Target, a head decoration protein from Eubacteriales (possibly one domain of it): MKVEKGKLIKESLNILASEKFTAFTYTVPASKGEMVEGRKIVKAGTILPENDATAKGVLLDDVDVTNGDNLGALIEQGFILKDRLPIAPATEAITALKQITFK

Starting binder, a 121-residue nanobody (VHH): QVQLQESGGGLVQAGGSLRLSCAASGTGDSSYPMGWYRQAPGKEREFVAAINYRDQKSYADSVKGRFTISRDNAKNTVYLQMNSLKPEDTAVYYCAVFMLDRGRMRLTQYWGQGTQVTVSS

The predicted pose of the binder on its target:
Amino acid sequence: MKVEKGKLIKESLNILASEKFTAFTYTVPASKGEMVEGRKIVKAGTILPENDATAKGVLLDDVDVTNGDNLGALIEQGFILKDRLPIAPATEAITALKQITFK
Amino acid sequence: QVQLQESGGGLVQAGGSLRLSCAASGTGDSSYPMGWYRQAPGKEREFVAAINYRDQKSYADSVKGRFTISRDNAKNTVYLQMNSLKPEDTAVYYCAVFMLDRGRMRLTQYWGQGTQVTVSS
Repeated sequence: MKVEKGKLIKESLNILASEKFTAFTYTVPASKGEMVEGRKIVKAGTILPENDATAKGVLLDDVDVTNGDNLGALIEQGFILKDRLPIAPATEAITALKQITFK
Repeated sequence: QVQLQESGGGLVQAGGSLRLSCAASGTGDSSYPMGWYRQAPGKEREFVAAINYRDQKSYADSVKGRFTISRDNAKNTVYLQMNSLKPEDTAVYYCAVFMLDRGRMRLTQYWGQGTQVTVSS
């Protein structure tokens, strides 16, 4: 995600296969962020809280956590292009995310 | 058109309390997640607190135990009760609503104009 002088400019790949999805608000922990060009970013497609049996959803958009935890949205139901995710979903996460179809 | 109007800011002594309000309009019937961010002079805007339509609440570590977010759905208004205020809480506080843009498959953020909170020692 890039910002240009008061304007948001998207660069993220779209991980959704269709616009038929649901999502809920989630506070994304800064501990999940990786440094990207001077910013700490949790990438779209990250499975949260963990990529395991505790999974609650898949992050919809990049979230900037440079200044601490920040608000994002977790996809809980929908169709996701697994090859566009930053890390492949673990089998346990796929099982936990019953309303998501990974294609 | 989404409009957010913050109020309740002001000057307060350290240890004091303030209650911020944010009235939202133009969001339709949906109860979108709402929250508060703040920006101190020379610093970037940072997350403070949020509440979703199920009254699930989240807070930045720096304000946990001191700030409480709440919502009055009848008035489409979110509140931030700020207790035990410290000089480092001095900032412009912004109300935000987060709406899903299904056509673009992304989250769109709408911001108010902000309300100044100044905490003096």

The modelled site lay on the target strands bearing T25, T27 and N70 to A73, and on nearby loops. The binder's CDR1 and CDR2 met target T25, T27 and L71, its framework met target R39, N67, D69 and N70, and CDR3 reached across to the loop around target F21. Numbering is sequential along each chain, with no antibody scheme applied.

All structures here were predicted, and every binding outcome was computed from them rather than measured. Each mutant was compared with the parent sequence, the best design up to that point.

## Mutant 1: R102Q and R104L

With R102Q and R104L in CDR3, predicted affinity was essentially unchanged. R102 had hydrogen-bonded to the backbone of target F21. In a shifted pose, Q102 kept that bond, reached the backbone of target E19 and lay against F21. Position 104 made no lasting contact as either residue. Neither edit was kept.

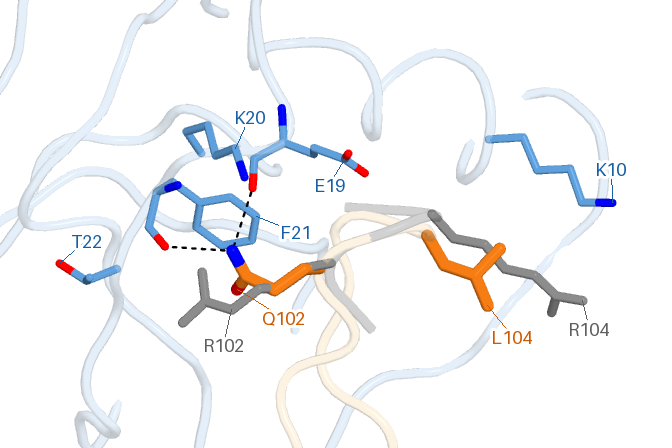
R102Q and R104L near target E19 and F21, with old side chains in gray, new ones in orange and target residues in blue. Only one of the repeated predictions is pictured each time, with dashes for its possible hydrogen bonds; only those that persist from model to model count as bonds in the text.

## Mutant 2: S58D and R102E

Combining S58D in CDR2 with R102E put the mutant far behind in the prediction. S58 had hydrogen-bonded to target T27, and R102 to the target F21 backbone. The mutant could not be placed reliably, so no new contacts could explain the drop. Both edits were discarded.

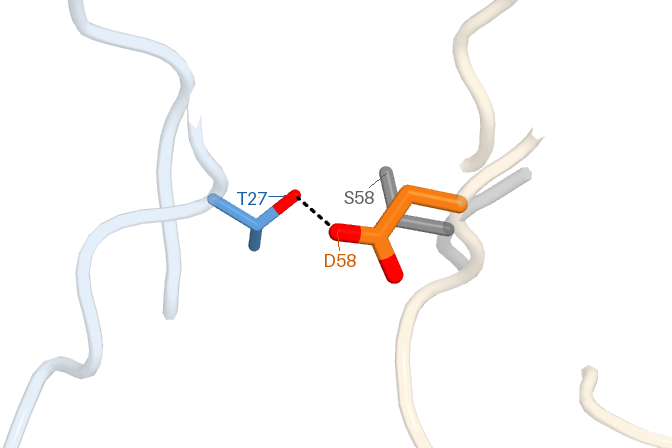
S58D beside target T27.

## Mutant 3: F98I and M105T

The CDR3 edits F98I and M105T made the modelled interaction much weaker. F98 had rested on target L71, while M105 stretched along target N14, L16, S18, E19 and F21. Smaller, branched side chains may have left these surfaces uncovered, but no dependable pose emerged to check this. The parent sequence stood.

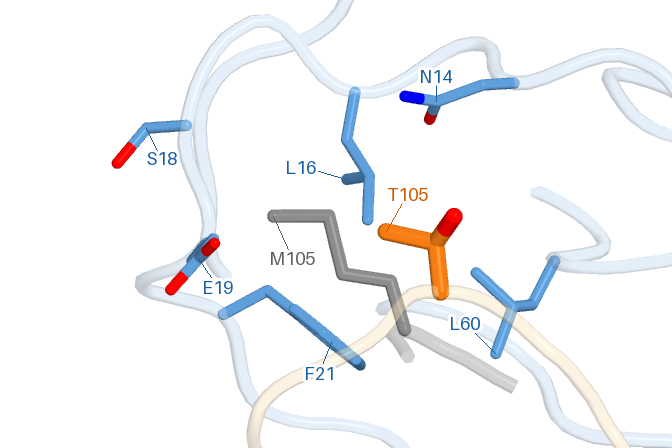
M105T among target N14, L16, S18, E19 and F21.

## Mutant 4: P33T and N52Q

Predicted affinity increased greatly with P33T in CDR1 and N52Q in CDR2. P33 had only leaned on target T25, whereas T33 also hydrogen-bonded to it. N52 had grazed T25, and the longer Q52 bonded to its backbone. Binder L107 also moved against T25, giving up a backbone bond to target D61. Satisfying the strand's polar groups probably helped, though the edits were not separated. This became the parent sequence.

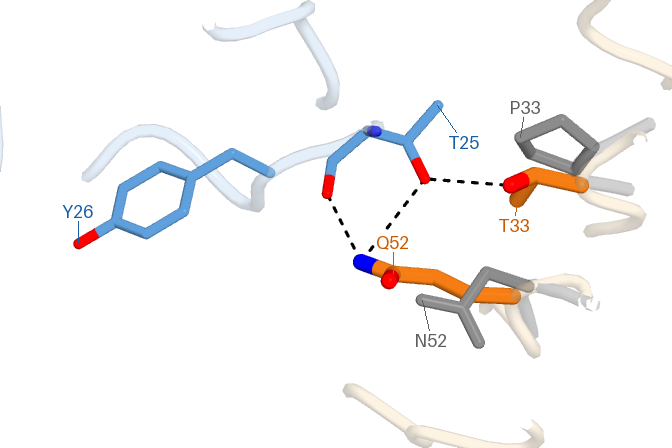
P33T and N52Q beside target T25 and Y26.

## Mutant 5: Q52N and Y53E

Reverting with Q52N while adding Y53E, both in CDR2, brought the mutant out ahead in the prediction. N52 now held the bond to the target T25 backbone, so glutamine was not required for it. Y53 had made no stable contact, but E53 hydrogen-bonded to both the backbone and side chain of T25, a natural role for a carboxylate. Binder R54 settled against target F24 and formed a salt bridge with target E76, while binder L107 left T25. Both edits were carried forward.

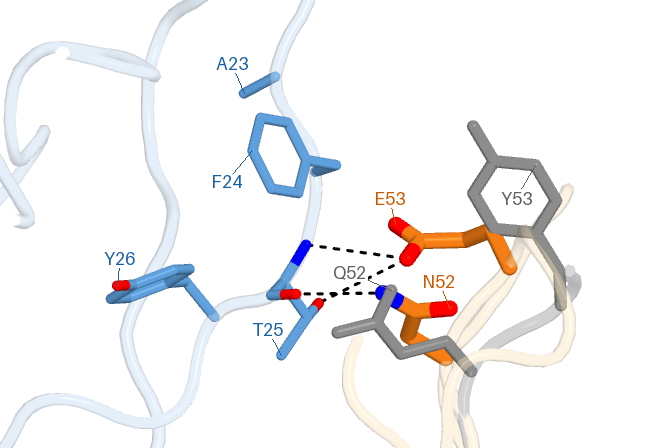
Q52N and Y53E along target A23 to Y26.

## Mutant 6: A50I and L100V

The modelled interaction got weaker with A50I in CDR2 and L100V in CDR3. Each kept its partners: target L71 for position 50, target F21 and A23 for position 100. However, binder F47 came off L71 and binder M105 off F21, even as R102 moved against F21. The altered bulk may have disturbed neighbouring packing. The pair was dropped.

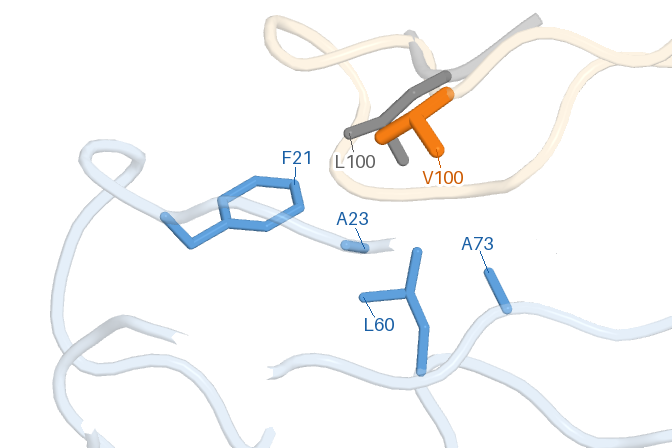
L100V near target F21, A23, L60 and A73.

## Mutant 7: E53L and R102K

E53L with R102K decreased predicted affinity. Leucine could not replace the hydrogen bonds from E53 to target T25 and made no lasting contact, and binder N52 lost its bond to T25 too. K102 merely brushed target E19 and F21, without arginine's bond to the F21 backbone. Either site could have contributed, and neither edit was kept.

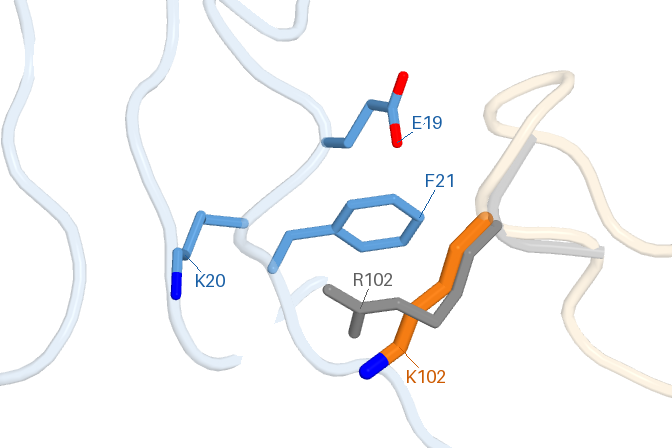
R102K beside target E19, K20 and F21.

## Mutant 8: T33A and M105R

The mutant carrying T33A and M105R came out ahead in the prediction. A33 still touched target T25 without threonine's hydrogen bond, and binder N52 and E53 now fitted against T25, perhaps using the freed room. R105 lay along target N14, L16 and F21, where M105 had covered L16, S18, E19 and F21; arginine's long stem can pack much as methionine does. Binder E44 also drew against target N67, while binder F47 left target L71. The two edits entered the parent sequence together.

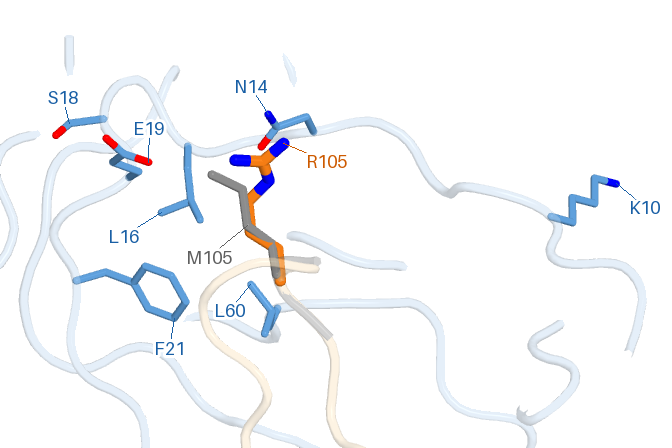
M105R among target N14, L16, S18, E19 and F21.

## Mutant 9: S30R and R102Q

S30R in CDR1 and R102Q left the modelled interaction about as strong as before. Position 30 had no regular target partner before or after. Q102 reproduced both arginine's packing against target F21 and its bond to that backbone, suggesting that positive charge was unnecessary here. The parent sequence was retained.

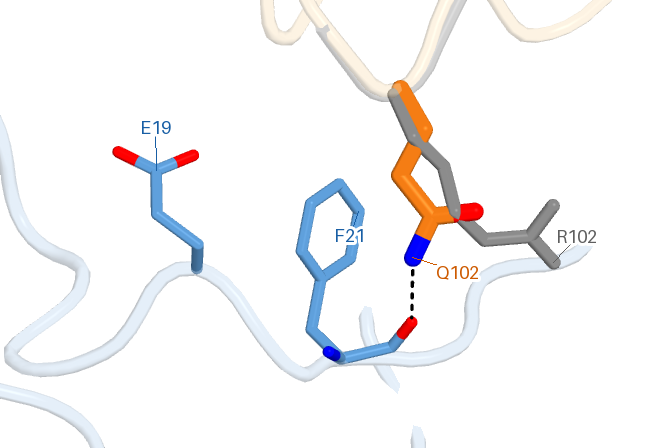
R102Q near target E19 and F21.

## Mutant 10: E53V and S58T

A large decrease in predicted affinity followed E53V and S58T. T58 preserved serine's hydrogen bond and packing with target T27, but V53 lost glutamate's hold on target T25. That loss was the likelier cause, and new contacts from binder R105 to target L16 and E19 did not make up the difference. Both edits were set aside.

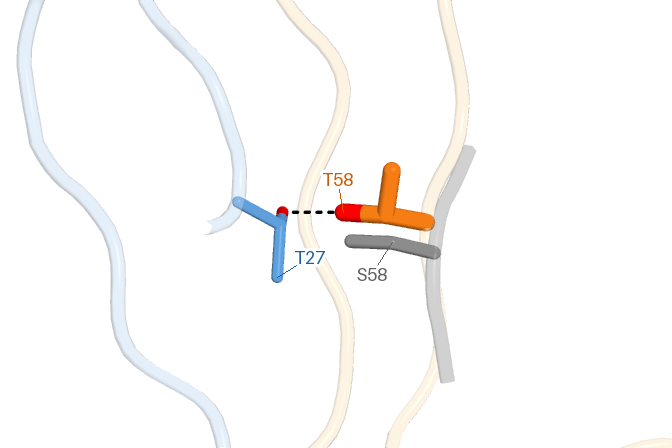
S58T beside target T27.

## Mutant 11: E53L and R106E

Pairing E53L with R106E in CDR3 left the mutant far behind in the prediction. R106 had sat near the like-charged target K2, and E106 lay against target K7 instead. But L53 abandoned target T25, the pose shifted, and binder L100 and R102 lost their packing and hydrogen bond, respectively, at target F21. Any relief of repulsion was apparently outweighed, and the pair was not kept.

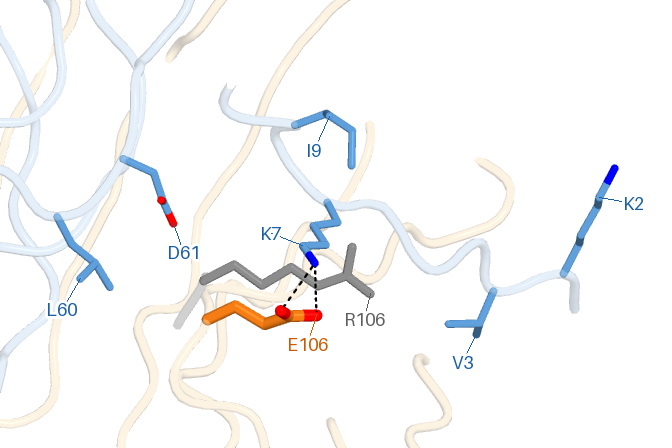
R106E near target K2, K7 and D61.

## Mutant 12: Q56V and R102Q

Predicted affinity held roughly level with Q56V in CDR2 and R102Q. Q56 had only skimmed target F24, so little seemed lost when V56 made no regular contact. Q102 again matched arginine's interactions with target F21. The parent sequence stayed as it was.

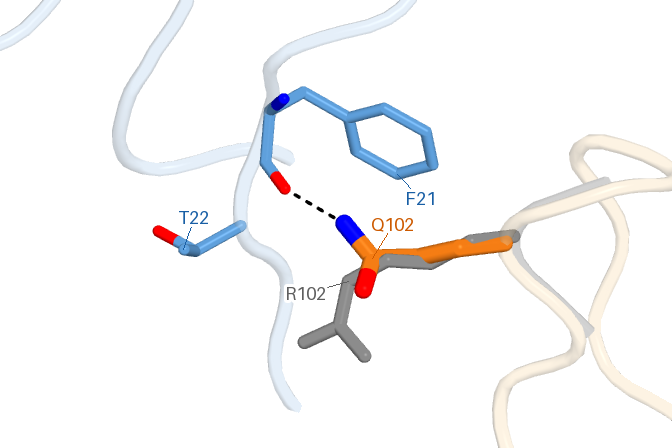
R102Q beside target F21 and T22.

## Mutant 13: N52I and S58N

After N52I and S58N, the modelled interaction was much weaker. N58 kept serine's contacts with target T27. I52 still touched target T25, but its hydrocarbon side chain could not supply asparagine's bond to the backbone. Binder R54 also lost target F24 and its salt bridge to target E76, suggesting that the disturbance spread along CDR2. Neither edit went forward.

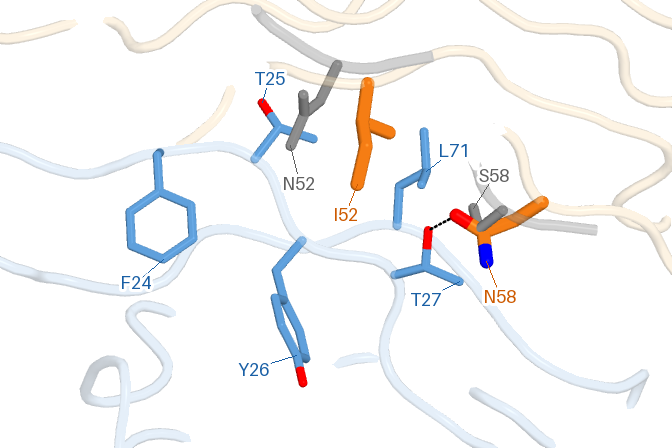
N52I and S58N near target F24 to T27 and L71.

## Mutant 14: S58E and L107F

S58E and the CDR3 edit L107F sharply decreased predicted affinity. E58 touched target T27 without serine's hydrogen bond, and binder F47 moved from T27 to target L71. L107 had fitted over target G72 and A73, whereas F107 reached only A73. Both replacements may have been too large for close contact with these strands, and both were discarded.

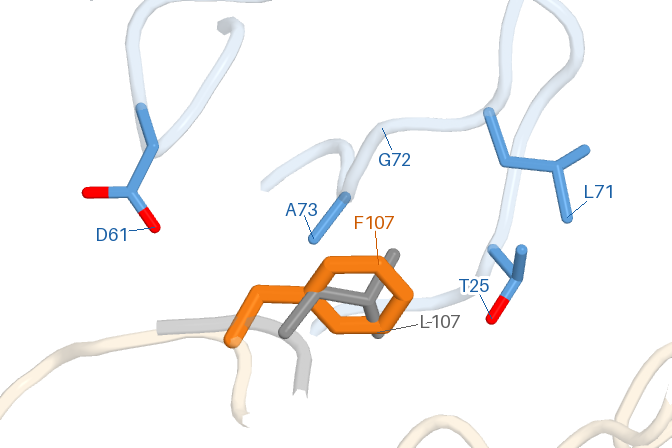
L107F near target L71, G72 and A73.

## Mutant 15: A33H and R106D

With A33H and R106D, the mutant came out far behind in the prediction. H33 added a hydrogen bond to target T25 and contact with target L71, but the pose shifted: binder E53 no longer packed against T25, and binder R102 let go of target F21. D106 exchanged repulsion from target K2 for repulsion from target D61. Crowding at 33 or the new charge conflict could have been responsible. The edits were dropped.

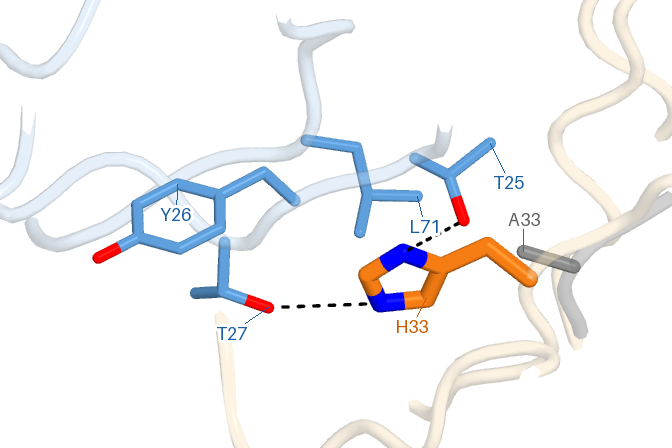
A33H near target T25, T27 and L71.

## Mutant 16: E53L and R102M

The modelled interaction weakened with E53L and R102M. L53 again failed to engage target T25, and binder N52 stopped packing there. M102 stayed against target F21 without arginine's backbone bond, while binder L100 slipped off F21. The result fitted a preference for polar contacts at T25, though the edits acted together. Neither was retained.

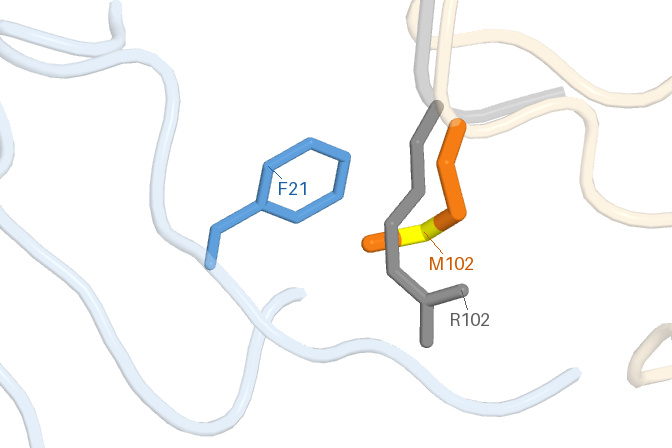
R102M beside target F21.

## Mutant 17: S58H and R106Y

Predicted affinity decreased with S58H and R106Y. H58 rested on target T27 but lacked serine's hydrogen bond. Y106 removed the like-charge pairing with target K2, yet only grazed target L60 and D61, so it probably offered little in return. The parent sequence remained in place.

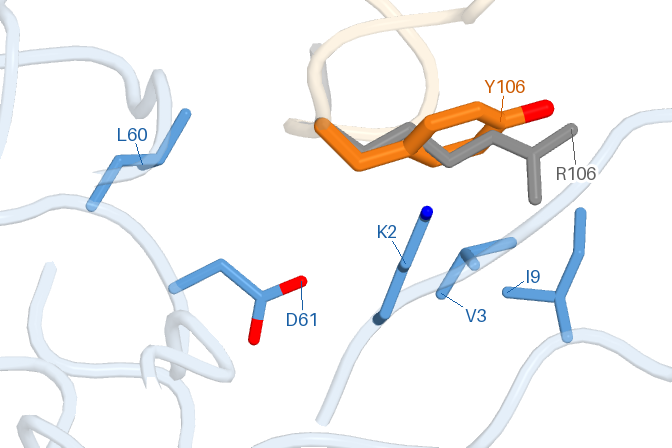
R106Y near target K2, L60 and D61.

## Mutant 18: L100I and R102I

L100I and R102I came out about even with the parent sequence in the prediction. Position 100 moved from target F21 and A23 to A23, F24 and A73, and binder L107 traded target A73 for T25 and L71. I102 stayed against F21 without the backbone bond, which was evidently dispensable in this repacked loop. The edits were not adopted.

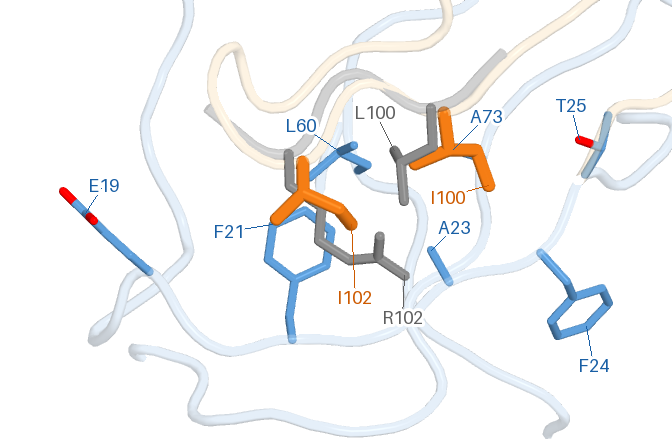
L100I and R102I near target F21, A23, F24 and A73.

## The best design and what the target favors

Mutant 8 was the best overall. With net edits P33A, Y53E and M105R, it came out far ahead of the start in the prediction, and its interface was modelled with confidence.

Final sequence: QVQLQESGGGLVQAGGSLRLSCAASGTGDSSYAMGWYRQAPGKEREFVAAINERDQKSYADSVKGRFTISRDNAKNTVYLQMNSLKPEDTAVYYCAVFMLDRGRRRLTQYWGQGTQVTVSS

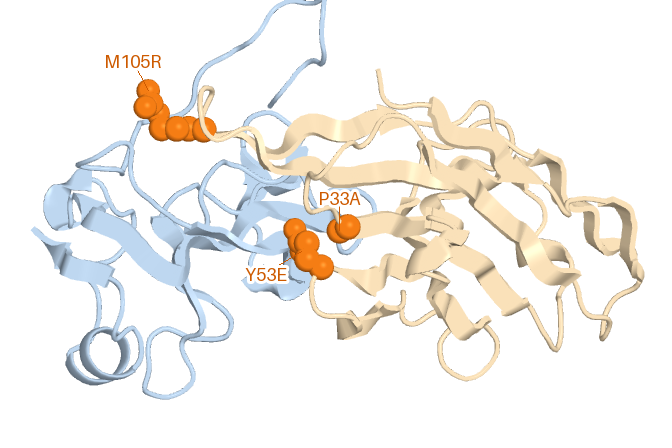
The whole final complex, with the target in pale blue, the binder in pale orange and side chains that differ from the start as orange spheres.

The predictions favored polar CDR2 side chains along the target's T25 strand. Binder N52 and E53 hydrogen-bonded to T25, with a small residue at 33 beside them, while R54 met target F24 and E76. Every mutant with an aliphatic replacement at 52 or 53 fell behind. So did every mutant replacing S58, the partner of target T27, even when the hydrogen bond survived. All carried a second edit, so these preferences remain inferences.

In CDR3, the models favored hydrophobic cover: F98 on target L71, leucine or isoleucine at 100 on target A23, L107 on target G72 and A73, and a long side chain at 105 along target L16 and F21. Position 102 accepted arginine, glutamine or, alongside I100, isoleucine against F21, and the edits at 30, 56 and 104 appeared to matter little. The framework contacts went untested: Y37 with target N70, E44 with target R39 and N67, and F47 with target T27 and D69.

The predictions argued against giving up the CDR2 hydrogen bonds, and more tentatively against bulk at 33, 50, 58 or 107 and shorter side chains at 98 or 105. Reversing the charge at 106 also accompanied large predicted losses, at a position flanked by both target K2 and target D61.